The target is a DUF1893 domain-containing protein from Eubacteriales.

Target sequence: MNNDIVTASQYLKDKGYTCVFCREDTMYSSTERGVKPLLDFIENGPNLRGFSAADKIVGKAAALLYVLLGVKEVYAPVMSETALYTLAHNGILPLCDCSVKSIRNRSGTGACPMEETVVDIDEPRQAVIAIQNKLNILKERRDEP

Starting minibinder sequence: MSERDREIIERLKRELREEIERIRKHPELSKEFFFNPEKFRDIILKSDDIDFLEAWVKKLREVMKDWGIR

Predicted structure:
């Protein structure tokens, strides 16, 4: 039985993490929301190639970041259909309890800003740039008024 | 597309269906490994890229071995 994905999914559920990476005796995790921890791992984190990953929710934006991280499989209780497509087309095994058409924003009134940002992007490095730019714009708007 | 390529694609898709069906039939894995075989099958079997199909046949067999499925 694959212990790495079972371990990662259990830690996700039991420890309050938003994402968990496991490979044999090695584990990394985060409690930060959104795609920010994935960006941090890409920029300054350890090599996660071949890790099993568990995440609270995976849309296309997160899926593209997982492709760049080089994980072998991703579990999330909720995964969007475009995330399933993105992961599978890039050779990453997608595991989920249910799939949804789209990831909604926090208020439920529209699409998640990160999902809108990557709707037409299939290249992971392009996704990183677009996501970082969008996060900067959102941060500046919060600081203005 | 050549006749030989079509034969290879058909074989690889048959092998993929068999591996996906083994996952679907395994009661503990359908409850514990959280696999969505219908969506995965629909995504993978739309492809006619031989290298892509071969890579997924190999990947699923490795996953089955890691999961202890025969």
């Amino acid at each position: 039985m694959n212990n790495d994905i079972v371990t990662a999914s259990q830690y996700l559920k039991d420890k309050g993490y938003t994402c968990v990476f496991c490979r044999e005796d090695t584990m990394y995790s985060s409690t930060e929301r959104g795609v920010k921890p994935l960006l941090d791992f890409i920029e300054n984190g350890p090599n996660l190639r071949g890790f099993s990953a568990a995440d609270k929710i995976v849309g296309k934006a997160a899926a593209l970041l997982y492709v760049l991280l080089g994980v072998k499989e991703v579990y999330a209780p909720v995964m969007s259909e475009t995330a399933l497509y993105t992961l599978a087309h890039n050779g990453i095994l997608p595991l989920c309890d249910c799939s949804v058409k789209s990831i909604r924003n926090r208020s439920g009134t529209g699409a998640c800003p990160m999902e809108e940002t990557v709707v037409d992007i299939d290249e992971p490095r392009q996704a990183v740039i677009a996501i970082q730019n969008k996060l900067n714009i959102l941060k500046e708007r919060r600081d203005e008024p | 597309m050549s006749e030989r390529d079509r034969e290879i694609i058909e074989r690889l898709k048959r092998e993929l269906r068999e591996e996906i069906e083994r996952i679907r039939k395994h009661p503990e894995l359908s409850k514990e490994f959280f696999f969505n075989p219908e969506k995965f099958r629909d995504i993978i079997l739309k492809s006619d890229d031989i290298d892509f199909l071969e890579a997924w046949v190999k990947k699923l067999r490795e996953v089955m071995k890691d999961w202890g499925i025969r």

All structures and binding outcomes here are computed predictions, untested by experiment.

The first mutant carries F52L in binder helix 4, where F52 rests against target H89. The substitution is predicted to impair binding, so the starting design remains the parent sequence. L52 cannot be placed reliably, leaving loss of the aromatic contact as a tentative explanation.

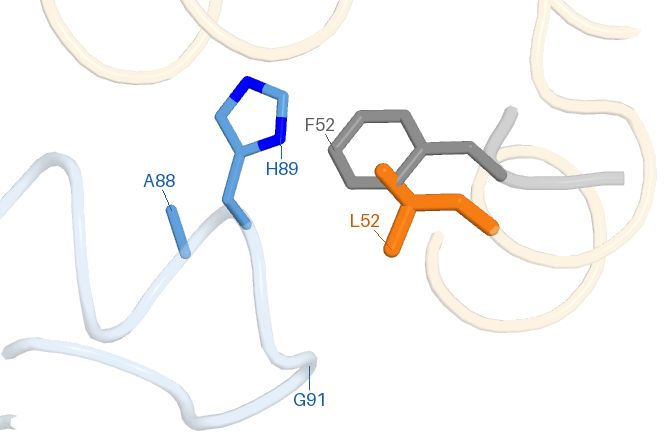
F52L is shown with the old side chain in gray, the new one in orange, and target A88, H89 and G91 in blue. Here and below, any dashes link polar atoms that lie close in one sampled model; the text counts only contacts that most of the models share.

F33I replaces a helix 2 ring that touches target I5 and V6. It is predicted to be neutral and is not kept. I33 meets target L95 instead, and binder I43 gains target A88, so the new hydrophobic contacts may offset the old.

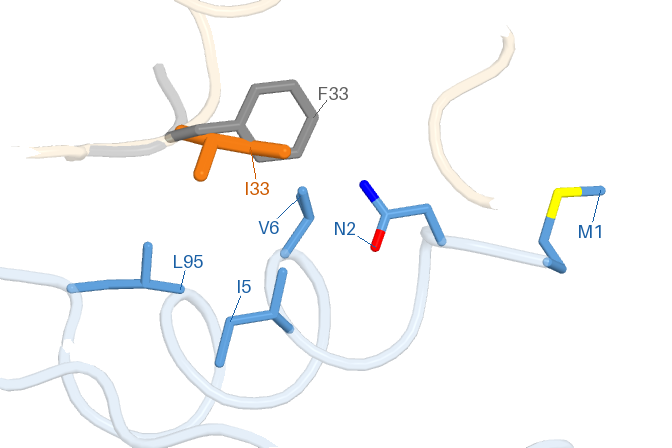
F33I with target I5, V6 and L95.

In helix 4, W67F alters a residue lying on target L93 and L95. This mutant is expected to reduce affinity. F67 only grazes target M1, while binder F40 loses target A88 and binder V63 loses target L93. The larger indole probably covers the leucines better.

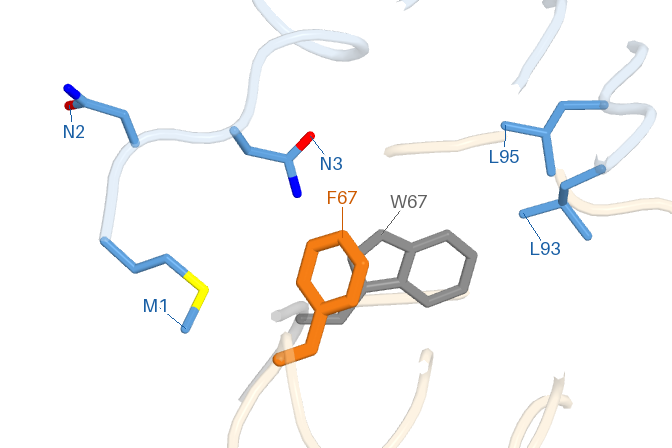
W67F with target M1, L93 and L95.

K39Q changes a loop lysine that forms a salt bridge with target E81 and leans on L84. The change is predicted to diminish binding. Q39 hydrogen-bonds to target S99, and binder F40 loses target A88. A neutral hydrogen bond seems a poor substitute for the lysine's interactions.

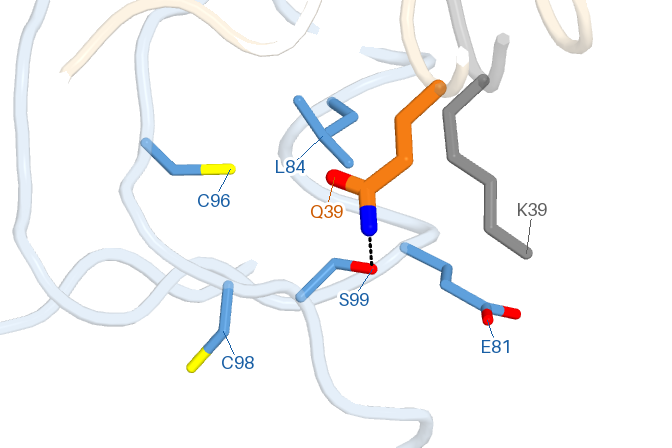
K39Q with target E81, L84 and S99.

D66P substitutes a helix 4 aspartate in marginal contact with target M1, N2 and K72. It is predicted to be deleterious. P66 only brushes target M1. Removing the charge near target K72 may matter, and proline may also strain the helix.

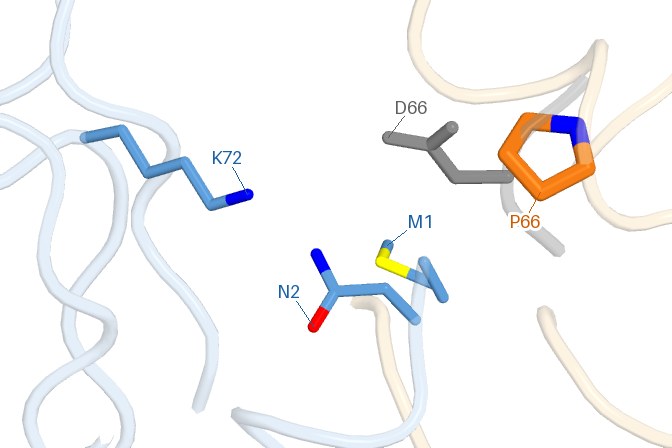
D66P with target M1, N2 and K72.

E32L affects a helix 2 residue with no persistent target contact. Predicted binding is essentially unchanged, and the parent sequence stays. Leucine also finds no lasting partner, suggesting that this position contributes little to the interface.

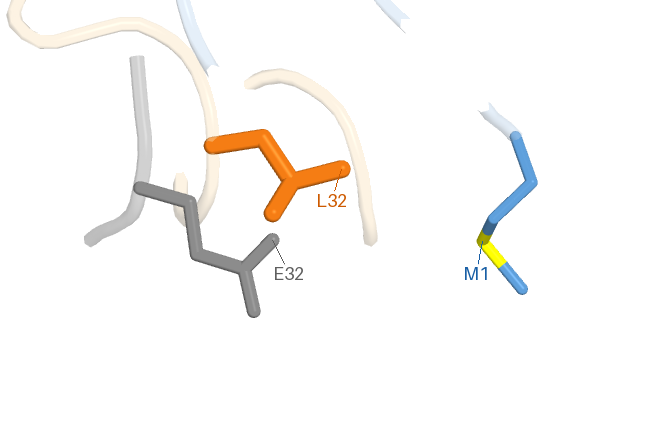
E32L with target M1.

The N36P mutant replaces a loop asparagine that lightly touches target C96 and S99. It is predicted to improve binding and becomes the parent sequence. P36 makes no consistent contact itself, but its neighbor P37 now packs against target C96. Consecutive prolines may stiffen the loop in a favorable shape.

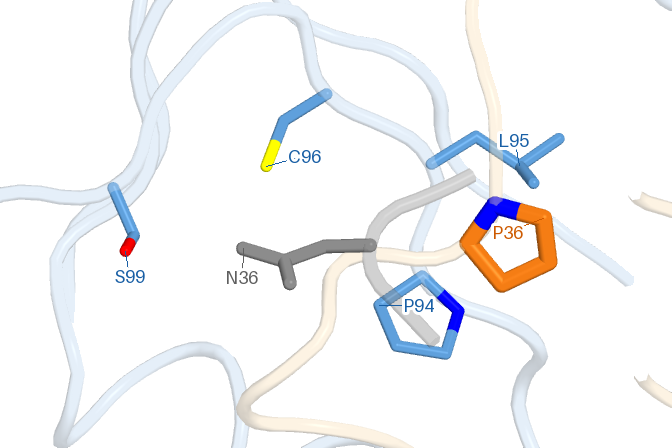
N36P with target P94, C96 and S99.

F52W enlarges the binder ring beside target H89. The substitution is expected to reduce affinity sharply. W52 keeps that contact and adds a hydrogen bond to the same histidine's backbone, so the contacts do not explain the result. Indole may be too bulky here.

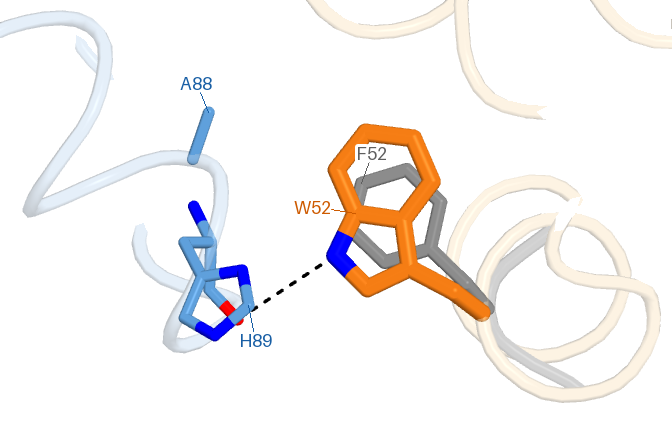
F52W with target A88 and H89.

I43V shortens a helix 3 side chain seated on target L84 and Y85. It is predicted to impair binding severely. V43 touches target Y85, A88 and H89 but not L84. Binder K39 also loses target L84, and binder P37 loses target C96. Isoleucine's extra carbon may help hold the helix and adjoining loop in place.

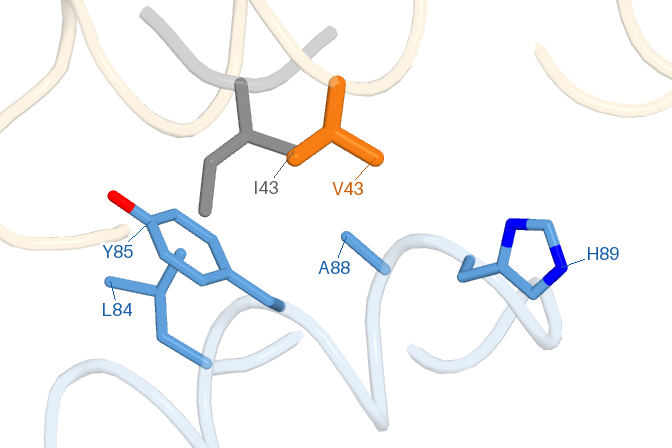
I43V with target L84, Y85, A88 and H89.

In helix 2, L29R replaces a leucine that has no stable contact with the target. This mutant is predicted to boost binding, and L29R joins N36P in the parent sequence. R29 hydrogen-bonds to target N3, although binder F40 loses target L93. The long, polar arginine probably helps by reaching the target's N-terminal segment.

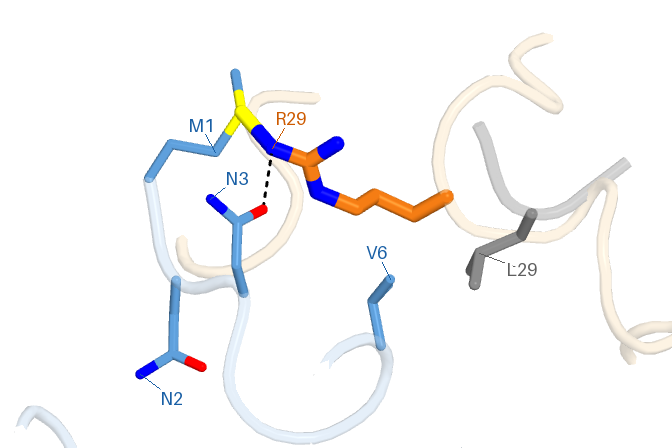
L29R with target N2, N3 and V6.

V63W puts a large ring in place of a helix 4 valine that contacts target L93. It is predicted to be deleterious. W63 still touches that leucine, but the binder shifts: its F34 gains target I5, V6 and S9, its F33 loses target I5, and its F35 loses target L93 and L95. The added bulk likely forces a poorer fit.

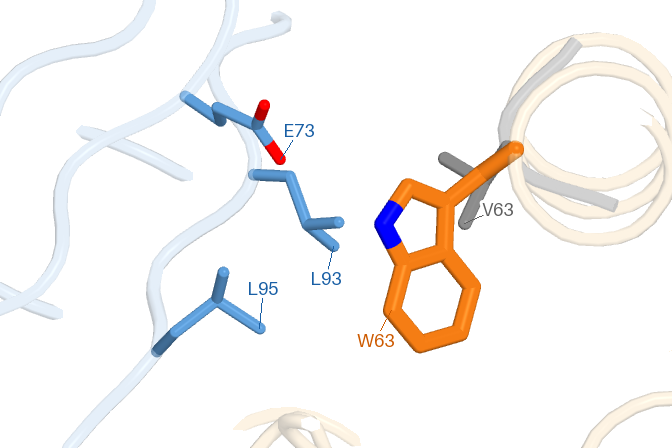
V63W with target E73, L93 and L95.

K59R exchanges a helix 4 lysine that hydrogen-bonds to the backbone of target K72. The exchange is predicted to diminish binding. R59 bonds to the backbones of target K72 and G91, and binder F40 regains target L93, but binder P37 leaves target L84 and C96. The lost loop packing may outweigh the gains.

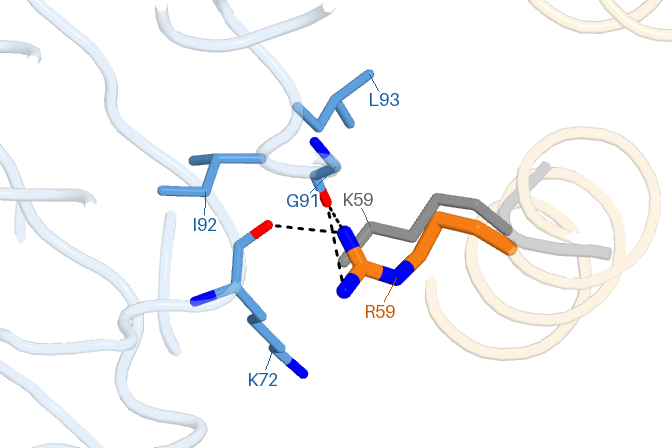
K59R with target K72, G91 and L93.

F52Y adds a hydroxyl to the ring against target H89. It is predicted to be strongly deleterious. Y52 retains the contact and hydrogen-bonds to the backbone of target A88. Binder F40 and K59 gain packing with target L93 and K72, respectively, while binder F35 loses target L93 and L95. Together with the leucine and tryptophan mutants, this suggests that the site prefers an unmodified phenyl ring.

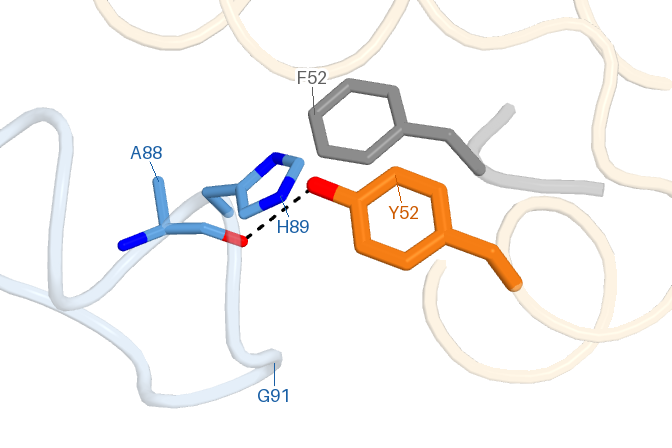
F52Y with target A88, H89 and G91.

D66S removes an aspartate that, in the current parent sequence, forms a salt bridge with target K72 and meets target N2 through packing and a backbone-to-backbone hydrogen bond. The mutant is expected to reduce affinity. S66 merely skims target M1 and N2. Binder F35 loses target L93 and L95, though binder F40 recovers target L93. As with proline, the missing carboxylate is a plausible cause.

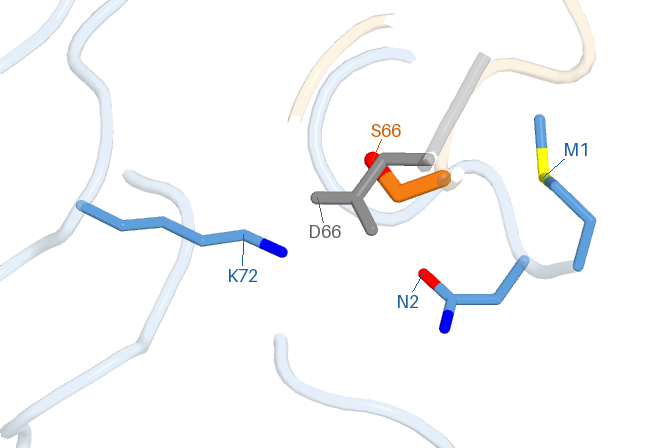
D66S with target M1, N2 and K72.

K39I replaces the loop lysine, which now lies against target E81 and L84. It is predicted to impair binding. I39 contacts target L84, Y85, A88 and P94, binder P36 gains target P94, and binder E38 hydrogen-bonds to target S99. However, binder P37 loses target L84 and C96, and binder F40 loses target P94. The new contacts apparently cannot make up for these losses and the departure from target E81.

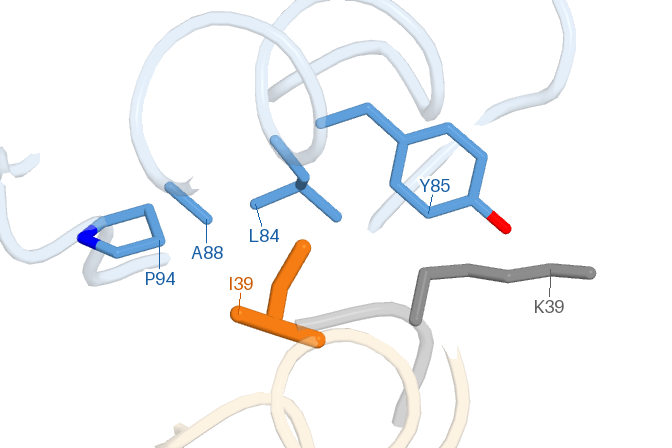
K39I with target L84, Y85, A88 and P94, the old binder superposed on the new pose.

F34H changes a loop residue that at this stage only grazes target C96. The substitution is expected to enhance affinity and enters the parent sequence. H34 packs against target D97 and hydrogen-bonds to it. Binder R29 gains target V6 and binder F40 gains target L93, while binder F35 loses target L95 and binder P37 loses target C96. A ring that can donate a hydrogen bond probably suits the aspartate better than phenylalanine does.

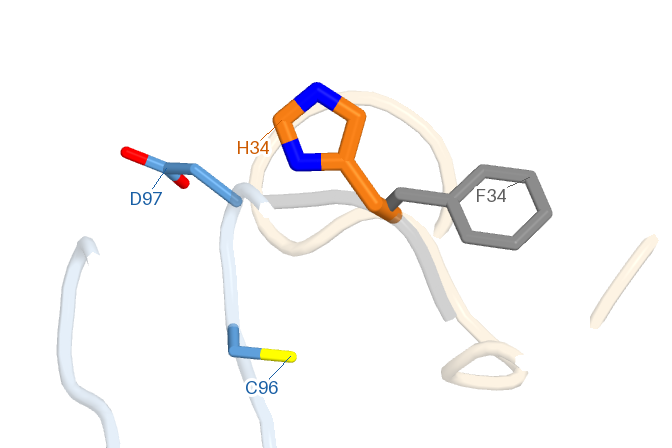
F34H with target C96 and D97.

K39I is tried again with H34 present, where the lysine packs and forms a salt bridge with target E81 while sitting near the like-charged target K101. It is predicted to diminish binding greatly. I39 touches target L84 and Y85, binder I43 gains target H89, and binder K59 bonds to the backbone of target G91. Binder R29 loses target V6 and its bond to the target N2 backbone, and binder P37 loses target L84. Every substitution tried at position 39 gives up target E81, and breaking a salt bridge may explain why isoleucine costs more here than before.

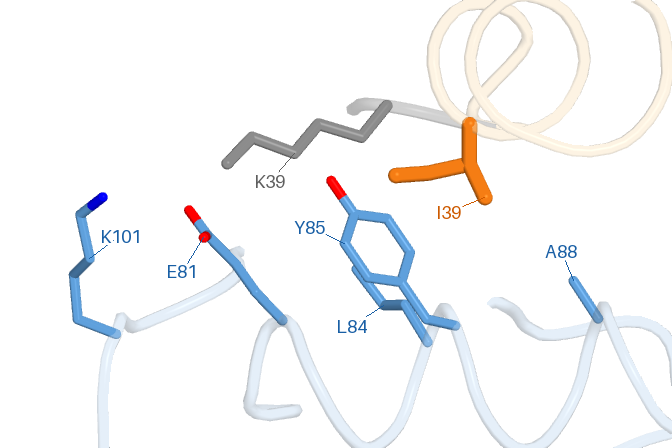
K39I with target E81, L84, Y85 and K101.

The best design is L29R+F34H+N36P, which is predicted to improve binding greatly over the start and has a confidently modelled interface.

Final sequence: MSERDREIIERLKRELREEIERIRKHPERSKEFHFPPEKFRDIILKSDDIDFLEAWVKKLREVMKDWGIR

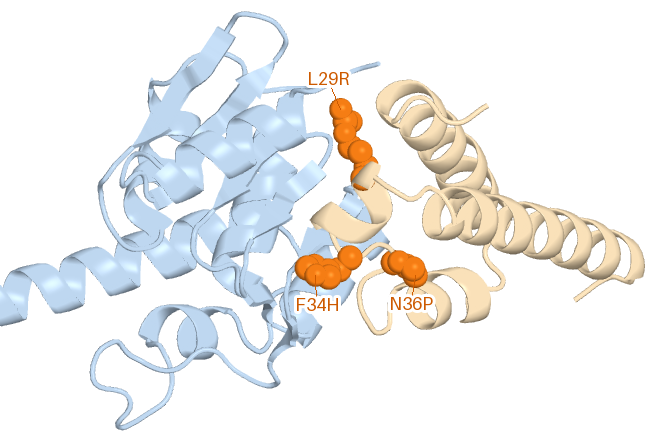
The final complex, with the target in pale blue, the binder in pale orange, and the L29R, F34H and N36P side chains as orange spheres.

The predictions favor a binder that covers the target's largely hydrophobic surface from L84 to L95 with closely fitted side chains. They prefer isoleucine at binder position 43, phenylalanine at 52, valine at 63 and tryptophan at 67. Binder F35, F40 and W56 also cover this surface, though none is varied. Binder F33 spans target I5, V6, S9, Y75 and L95, and isoleucine is tolerated there in the starting design.

Around this core, the models favor binder R29 reaching target N2 and N3, binder H34 bonding to target D97, and proline at loop position 36. They also favor keeping binder K39 by target E81, and binder K59 and D66 by target K72. They disfavor shrinking residues 43, 52 or 67, enlarging 52 or 63, and removing the charge at 39 or 66. An added hydrogen bond alone does not ensure better predicted binding, as F52W, F52Y and K59R show.